A nanobody against the RNA polymerase subunit Rpo11

A surface that mixes hydrocarbon side chains with acids and exposed backbone poses a double problem: a partner must fit the nonpolar parts while compensating any polar group it takes out of water. The site studied here, on DNA-directed RNA polymerase subunit Rpo11, spread such a mixture across helices, strands and loops. All structures and binding outcomes described here were computed, not measured.

Target sequence: MPVRLLANDGVELKLRIVGEGTSTLQLFRSRLNDHPDVEYANFFIGHPDLDDPELYLRVKKGKNASKVMSELCDSIIGDFSALKI

Starting nanobody: EVQLVESGGGLVKPGGSLRLSCAASGFTSIVLYMAWFRQAPGKEREFVSAINLVDITRYADSVKGRFTISRDNAKNSLYLQMNSLRAEDTAVYYCAAITLSSRGRSGLSAVDYWGQGTLVTVSS

The two are predicted to dock like this:
Amino acid sequence: MPVRLLANDGVELKLRIVGEGTSTLQLFRSRLNDHPDVEYANFFIGHPDLDDPELYLRVKKGKNASKVMSELCDSIIGDFSALKI
Amino acid sequence: EVQLVESGGGLVKPGGSLRLSCAASGFTSIVLYMAWFRQAPGKEREFVSAINLVDITRYADSVKGRFTISRDNAKNSLYLQMNSLRAEDTAVYYCAAITLSSRGRSGLSAVDYWGQGTLVTVSS
Repeated sequence: MPVRLLANDGVELKLRIVGEGTSTLQLFRSRLNDHPDVEYANFFIGHPDLDDPELYLRVKKGKNASKVMSELCDSIIGDFSALKI
Repeated sequence: EVQLVESGGGLVKPGGSLRLSCAASGFTSIVLYMAWFRQAPGKEREFVSAINLVDITRYADSVKGRFTISRDNAKNSLYLQMNSLRAEDTAVYYCAAITLSSRGRSGLSAVDYWGQGTLVTVSS
């Protein structure tokens, strides 16, 4: 799978994203930082030829990072009646 | 090239168990959900279960408590553990991937990639 969960303590979440271009990472960063429960989101790319990008998310006190990420996933896809929350 | 290859289908008596596997390869975009769908003869393909990139799972009401979706990222594999099988679970089961490319699409069209299917028959 091109995405690996590296860390998740409920408030902070880190994912490694294999083989993804910068435009997709920027979409995630922008959408996450626009979310009202998000304190900070960014991505980091070490060596572009050697390292896989990492996406970092921190949410506000009392909020859940996995829930925010799931909401992002759901907001990106259209109405998919078989996958309703 | 994205490939999804299901295995583990077969004939089982009511009340039995099966474990389906889906070997996944070739993705070049973020996979938002991996999912299982099924299609019984004469019926529309229907949602069974999904797991997203942060391991949050969903289940159709008809399978809750009996089926468990899981994945192993190191093996690039998706699984469906099916317990307490019933005759109405008889169907071809499909592995599915929903990626960022699905943006804005609805229904079954939101699925970017389908496997070939594996047949599960629950019969006395």

In the starting model, binder Ile30 and Leu32 in CDR1, Leu53 and Val54 in CDR2, and Ile98 and Leu100 in CDR3 covered largely nonpolar surface. Binder Tyr33 and Arg58 engaged target Asp74, and binder Asn52 hydrogen-bonded to target Ser70. Each candidate carried mutations in the nanobody and was compared with the template, the best design up to that point.

The first candidate, p.Tyr33Arg + p.Val54Leu + p.Ile56Asp + p.Arg58Lys, had much weaker predicted binding and could not be placed reliably on the target. It changed both partners of target Asp74, enlarged a valine lying against target Leu13, Leu15 and Met69, and put an acid near target Ser70. The damage could not be assigned to one mutation.

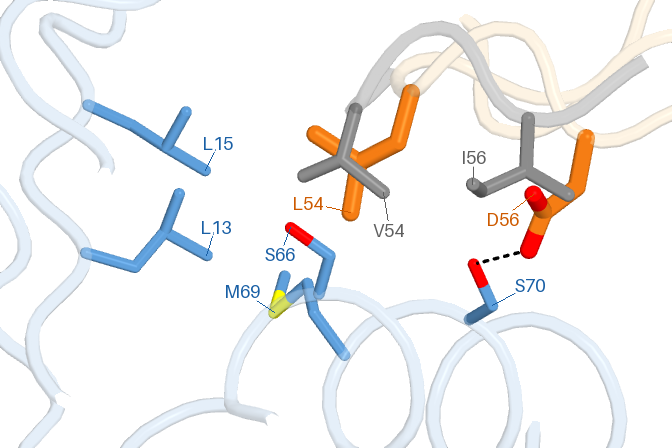
Binder p.Val54Leu + p.Ile56Asp near target Leu13, Leu15, Met69 and Ser70, with old side chains gray, new ones orange and target residues blue. Each close-up shows one of several predicted models, with close polar atoms joined by dashes; the discussion ignores those that don't recur across predictions.

With p.Leu100Val + p.Arg105Tyr, predicted binding was about the same. The shorter valine kept target Thr24 but no longer reached Leu27 or Ile76, while binder residue 105 only grazed target Ile77 in either form. Leucine's extra reach seemed dispensable, but the template was retained.

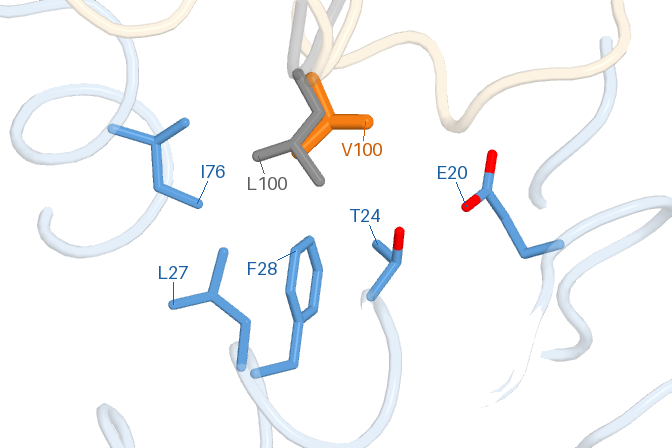
Binder p.Leu100Val beside target Thr24, Leu27 and Ile76.

The pair p.Val31Tyr + p.Ala50Trp left predicted binding essentially unchanged. Tyrosine rested on target Pro2, as valine had. Tryptophan gained contact with target Phe80, but the salt bridge from binder Arg58 to target Asp74 disappeared, so gain and loss may have cancelled. Neither mutation was kept.

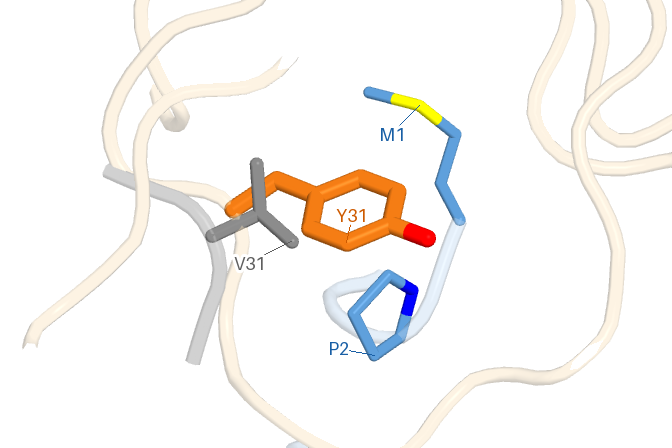
Binder p.Val31Tyr beside target Met1 and Pro2.

On its own, p.Ile30Met made no appreciable difference to predicted binding and was set aside. Methionine traded target Thr24 for Val3 while preserving contact with Ile17 and Phe28 and the backbone hydrogen bond to Glu20. One hydrophobic side chain apparently stood in for another.

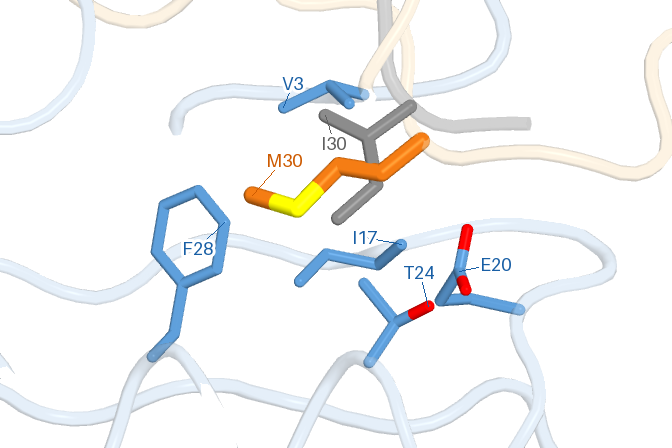
Binder p.Ile30Met among target Val3, Ile17, Glu20 and Phe28.

The mutation p.Asn52His was predicted to weaken binding greatly, and no dependable complex emerged. Asparagine had hydrogen-bonded to target Ser70. Histidine can also form hydrogen bonds, but its bulkier ring probably could not meet the same geometry.

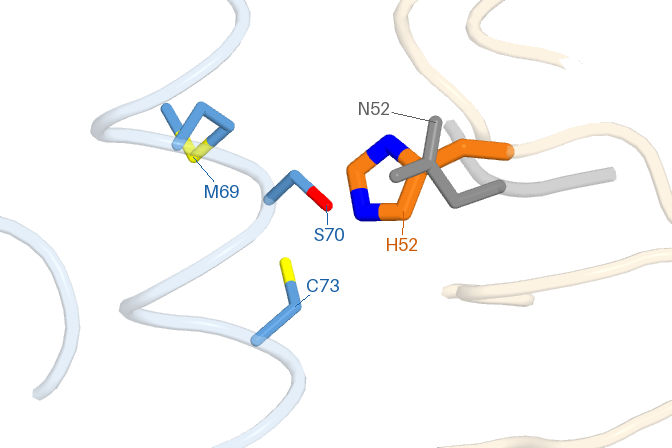
Binder p.Asn52His near target Met69, Ser70 and Cys73.

The combination p.Leu53Phe + p.Leu100Ile was predicted to strengthen binding and became the template. Phenylalanine kept target Met69 and Cys73 and extended to Val3 and Leu15, spanning helix and strands. Isoleucine held target Ile76 and exchanged Thr24 and Leu27 for Phe28. Better filling of nonpolar space was a plausible cause, though neither mutation was tested alone.

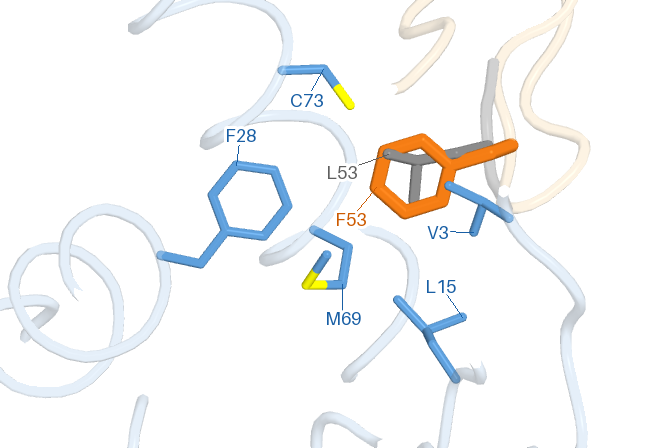
Binder p.Leu53Phe among target Val3, Leu15, Met69 and Cys73.

For p.Ile30Lys + p.Phe53Val, predicted binding was far weaker, with no convincing bound arrangement. Lysine brought charge to a position bordered by target Val3, Ile17 and Phe28, and valine lacked the ring's reach toward target Leu15. Either could have disrupted the hydrophobic patch.

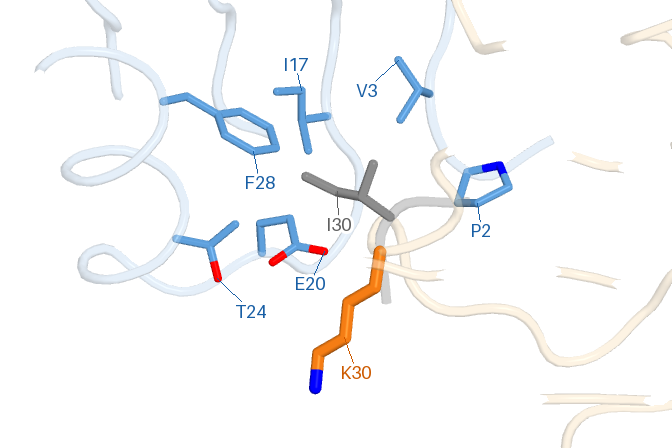
Binder p.Ile30Lys among target Val3, Ile17, Glu20 and Phe28.

Introducing p.Met34Val + p.Phe53Leu + p.Val54Asn + p.Gly107Leu was predicted to diminish binding sharply, leaving the new contacts undefined. Binder Met34 had touched target Met1, and binder Gly107 had skimmed target Ala82. Leucine had already been accommodated at binder position 53, so a likelier suspect was the polar asparagine replacing valine against target Met69.

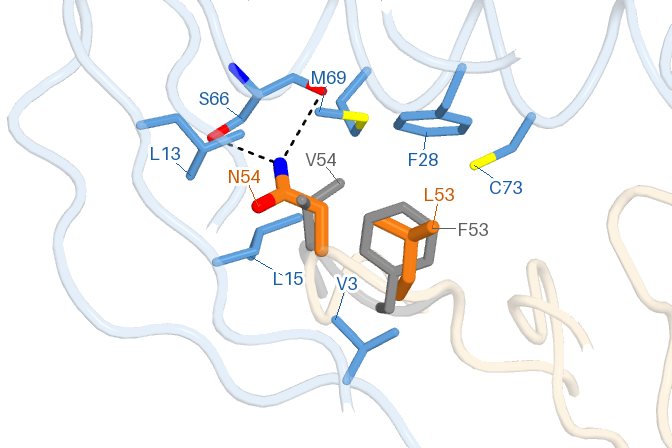
Binder p.Phe53Leu + p.Val54Asn near target Leu15, Ser66, Met69 and Cys73.

The candidate p.Arg58Trp + p.Ile100Phe + p.Ser102Met + p.Gly107Ser showed much weaker predicted binding and no settled orientation. Tryptophan could not replace the salt bridge to target Asp74, and phenylalanine may have crowded target Phe28 and Ile76. The other two positions had made only glancing contact.

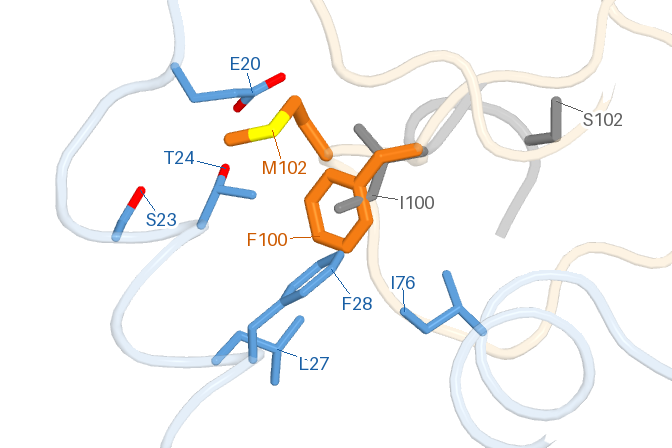
Binder p.Ile100Phe + p.Ser102Met near target Thr24, Leu27, Phe28 and Ile76.

With p.Ile30Gln + p.Arg58Lys + p.Ile100His + p.Arg103Met, predicted binding was weaker. Glutamine and histidine both lost target Phe28, and histidine also left target Ile76 for Thr24. Lysine preserved the bridge to target Asp74, and methionine still met target Ile76. This pointed to the two polar replacements of isoleucine as the probable cost.

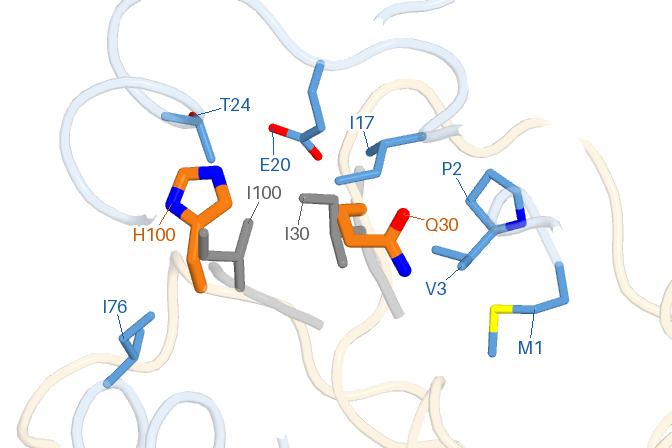
Binder p.Ile30Gln + p.Ile100His near target Val3, Ile17, Glu20, Thr24 and Ile76.

Taken alone, p.Arg58Lys was predicted to boost binding, and it joined the template. Lysine retained the salt bridge to target Asp74 and also lay against Phe80. Elsewhere, binder Arg105 and Gly107 gained main-chain hydrogen bonds to target Gly78 and Asp79, respectively. The slimmer cation perhaps let this target loop settle closer, a benefit that accompanying mutations may have masked earlier.

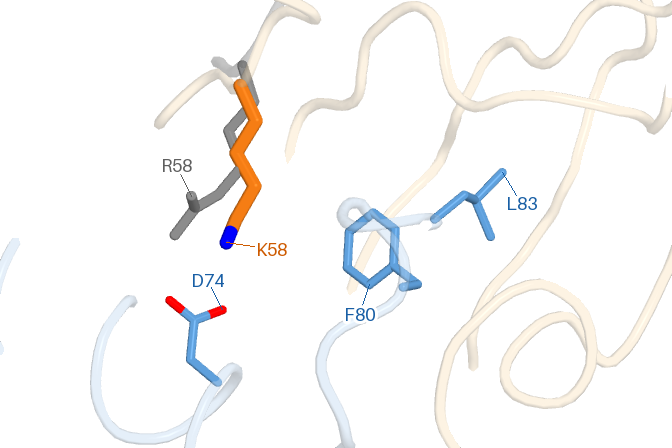
Binder p.Arg58Lys beside target Asp74, Phe80 and Leu83.

The set p.Ile30His + p.Val54Gln + p.Gly104Tyr + p.Arg105Asn made predicted binding far weaker and yielded no trustworthy complex. Polar groups replaced hydrocarbon facing target Phe28 and Met69, possibly at a cost in desolvation. The CDR3 mutations also altered residues whose backbones had bonded to target Ile76 and Gly78.

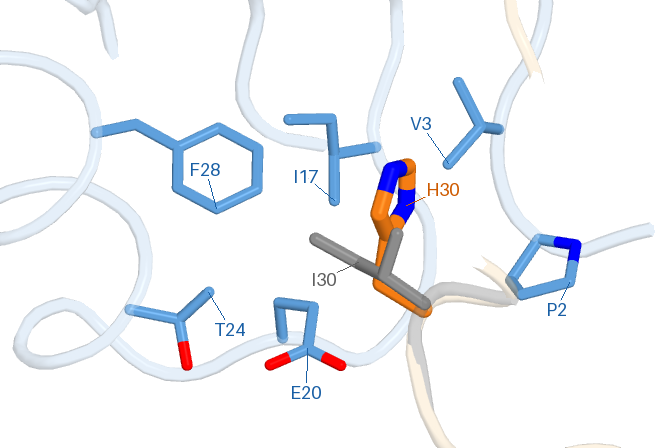
Binder p.Ile30His, laid onto the template's pose, among target Val3, Ile17, Glu20 and Phe28.

Together, p.Phe27Leu + p.Tyr33Phe + p.Arg103Gln + p.Gly107Lys were predicted to diminish binding. Without its hydroxyl, binder residue 33 kept target Ile77 and Phe80 and added Cys73, but lost the hydrogen bond to Asp74. Leucine scarcely reached target Pro2, lysine exchanged a backbone bond to target Asp79 for contact with Ala82, and glutamine stayed on target Ile76. The lost interactions presumably outweighed the new packing.

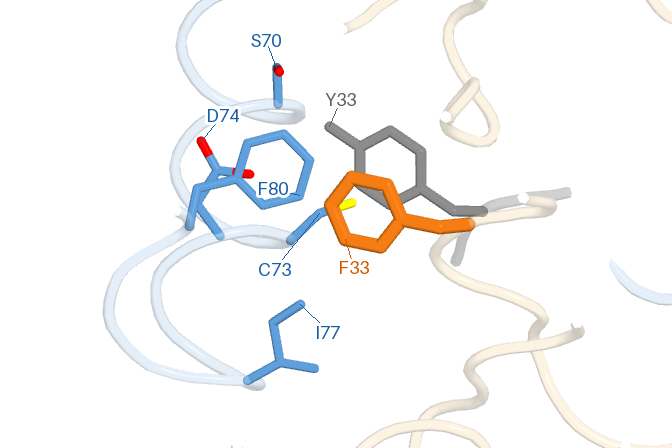
Binder p.Tyr33Phe beside target Cys73, Asp74, Ile77 and Phe80.

The pair p.Ile30Arg + p.Val54Gln was predicted to weaken binding severely, and no reliable placement was found. Isoleucine had faced target Val3, Ile17 and Phe28, and valine target Ser66 and Met69. Longer, strongly hydrated side chains seemed ill suited to one or both sites, even with acidic target Glu20 near binder position 30.

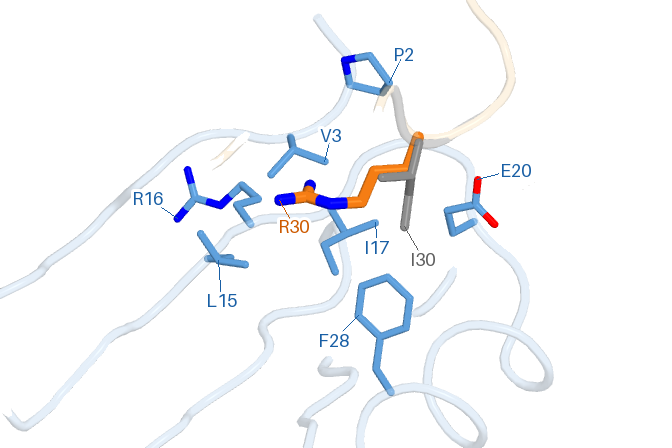
Binder p.Ile30Arg, laid onto the template's pose, among target Val3, Ile17, Glu20 and Phe28.

With p.Ile30Met + p.Ile98Met + p.Ile100Val + p.Gly104Tyr, predicted binding was stronger, and all four entered the template. Binder Met30 kept its predecessor's contacts, as did binder Met98 on target Ile77 and Phe80. Valine retained target Thr24 but lost Phe28, tyrosine found no steady partner, and CDR3 gave up its backbone bonds to target Ile76, Gly78 and Asp79. These local changes did not explain the gain. It may have arisen in the binder's framework, where Glu44 now met target Lys84 and binder Arg45 formed a main-chain hydrogen bond with target Ile85.

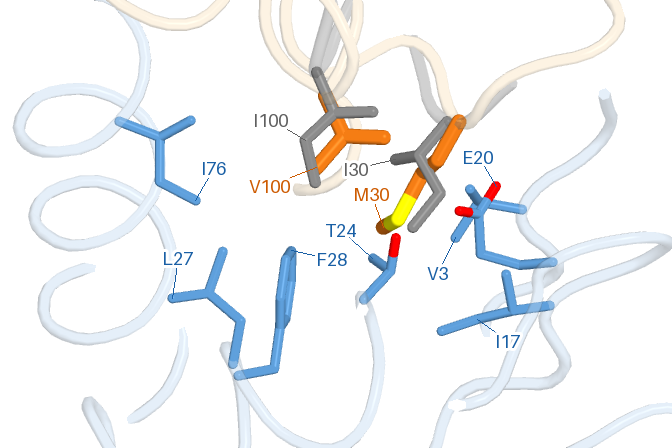
Binder p.Ile30Met + p.Ile100Val near target Val3, Ile17, Thr24 and Phe28.

The combination p.Arg103Ala + p.Ala110Asn was predicted to strengthen binding and was adopted. Binder residue 103 merely brushed target Ile76 before and after. At binder position 110, where alanine had hardly reached the target, asparagine hydrogen-bonded to the backbone of target Ile77 and rested against Phe80. The amide offered a plausible explanation, although removing arginine could also have contributed.

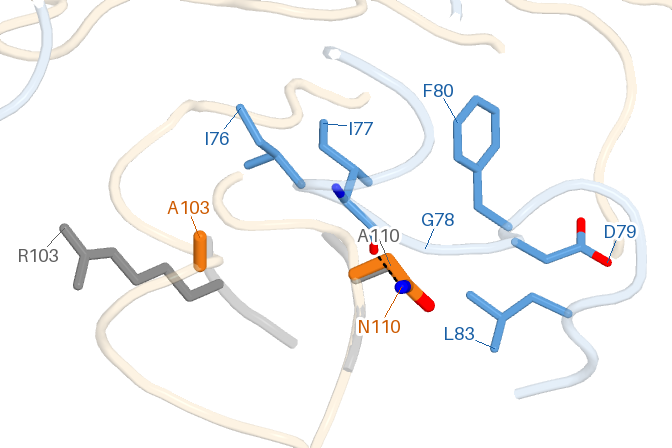
Binder p.Arg103Ala + p.Ala110Asn near target Ile76, Ile77 and Phe80.

That candidate was the best overall, with predicted binding far stronger than at the start. It carried p.Ile30Met + p.Leu53Phe + p.Arg58Lys + p.Ile98Met + p.Leu100Val + p.Arg103Ala + p.Gly104Tyr + p.Ala110Asn.

Final nanobody: EVQLVESGGGLVKPGGSLRLSCAASGFTSMVLYMAWFRQAPGKEREFVSAINFVDITKYADSVKGRFTISRDNAKNSLYLQMNSLRAEDTAVYYCAAMTVSSAYRSGLSNVDYWGQGTLVTVSS

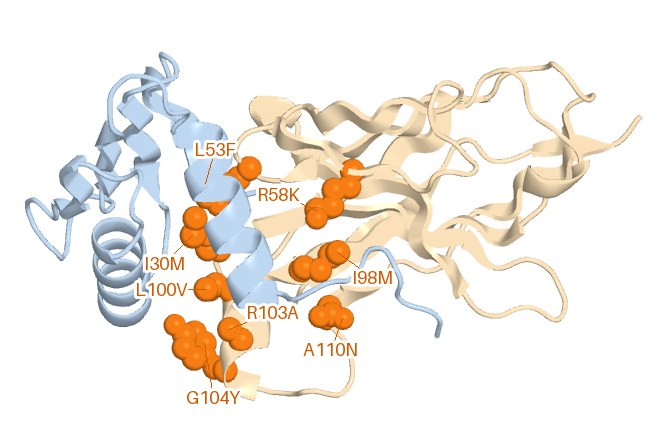
The final complex, with the target pale blue, the binder pale orange and side chains differing from the start as orange spheres.

The predictions favored a binder with a hydrophobic core of contacts: isoleucine or methionine at 30 against target Ile17 and Phe28, phenylalanine at 53 and valine at 54 around target Met69, methionine or isoleucine at 98 against target Phe80, and an aliphatic residue at 100. The preferred polar partners were binder Asn52 for target Ser70, binder Tyr33 and Lys58 for target Asp74, and probably binder Asn110 for the backbone of target Ile77, with the framework supporting the target's C-terminal tail. The clearest thing to avoid was histidine at binder position 52. Polar or charged side chains at 30 and 54, rings at 100, and loss of the hydroxyl at 33 or the charge at 58 also accompanied weaker predicted binding, though each was seen only alongside other mutations.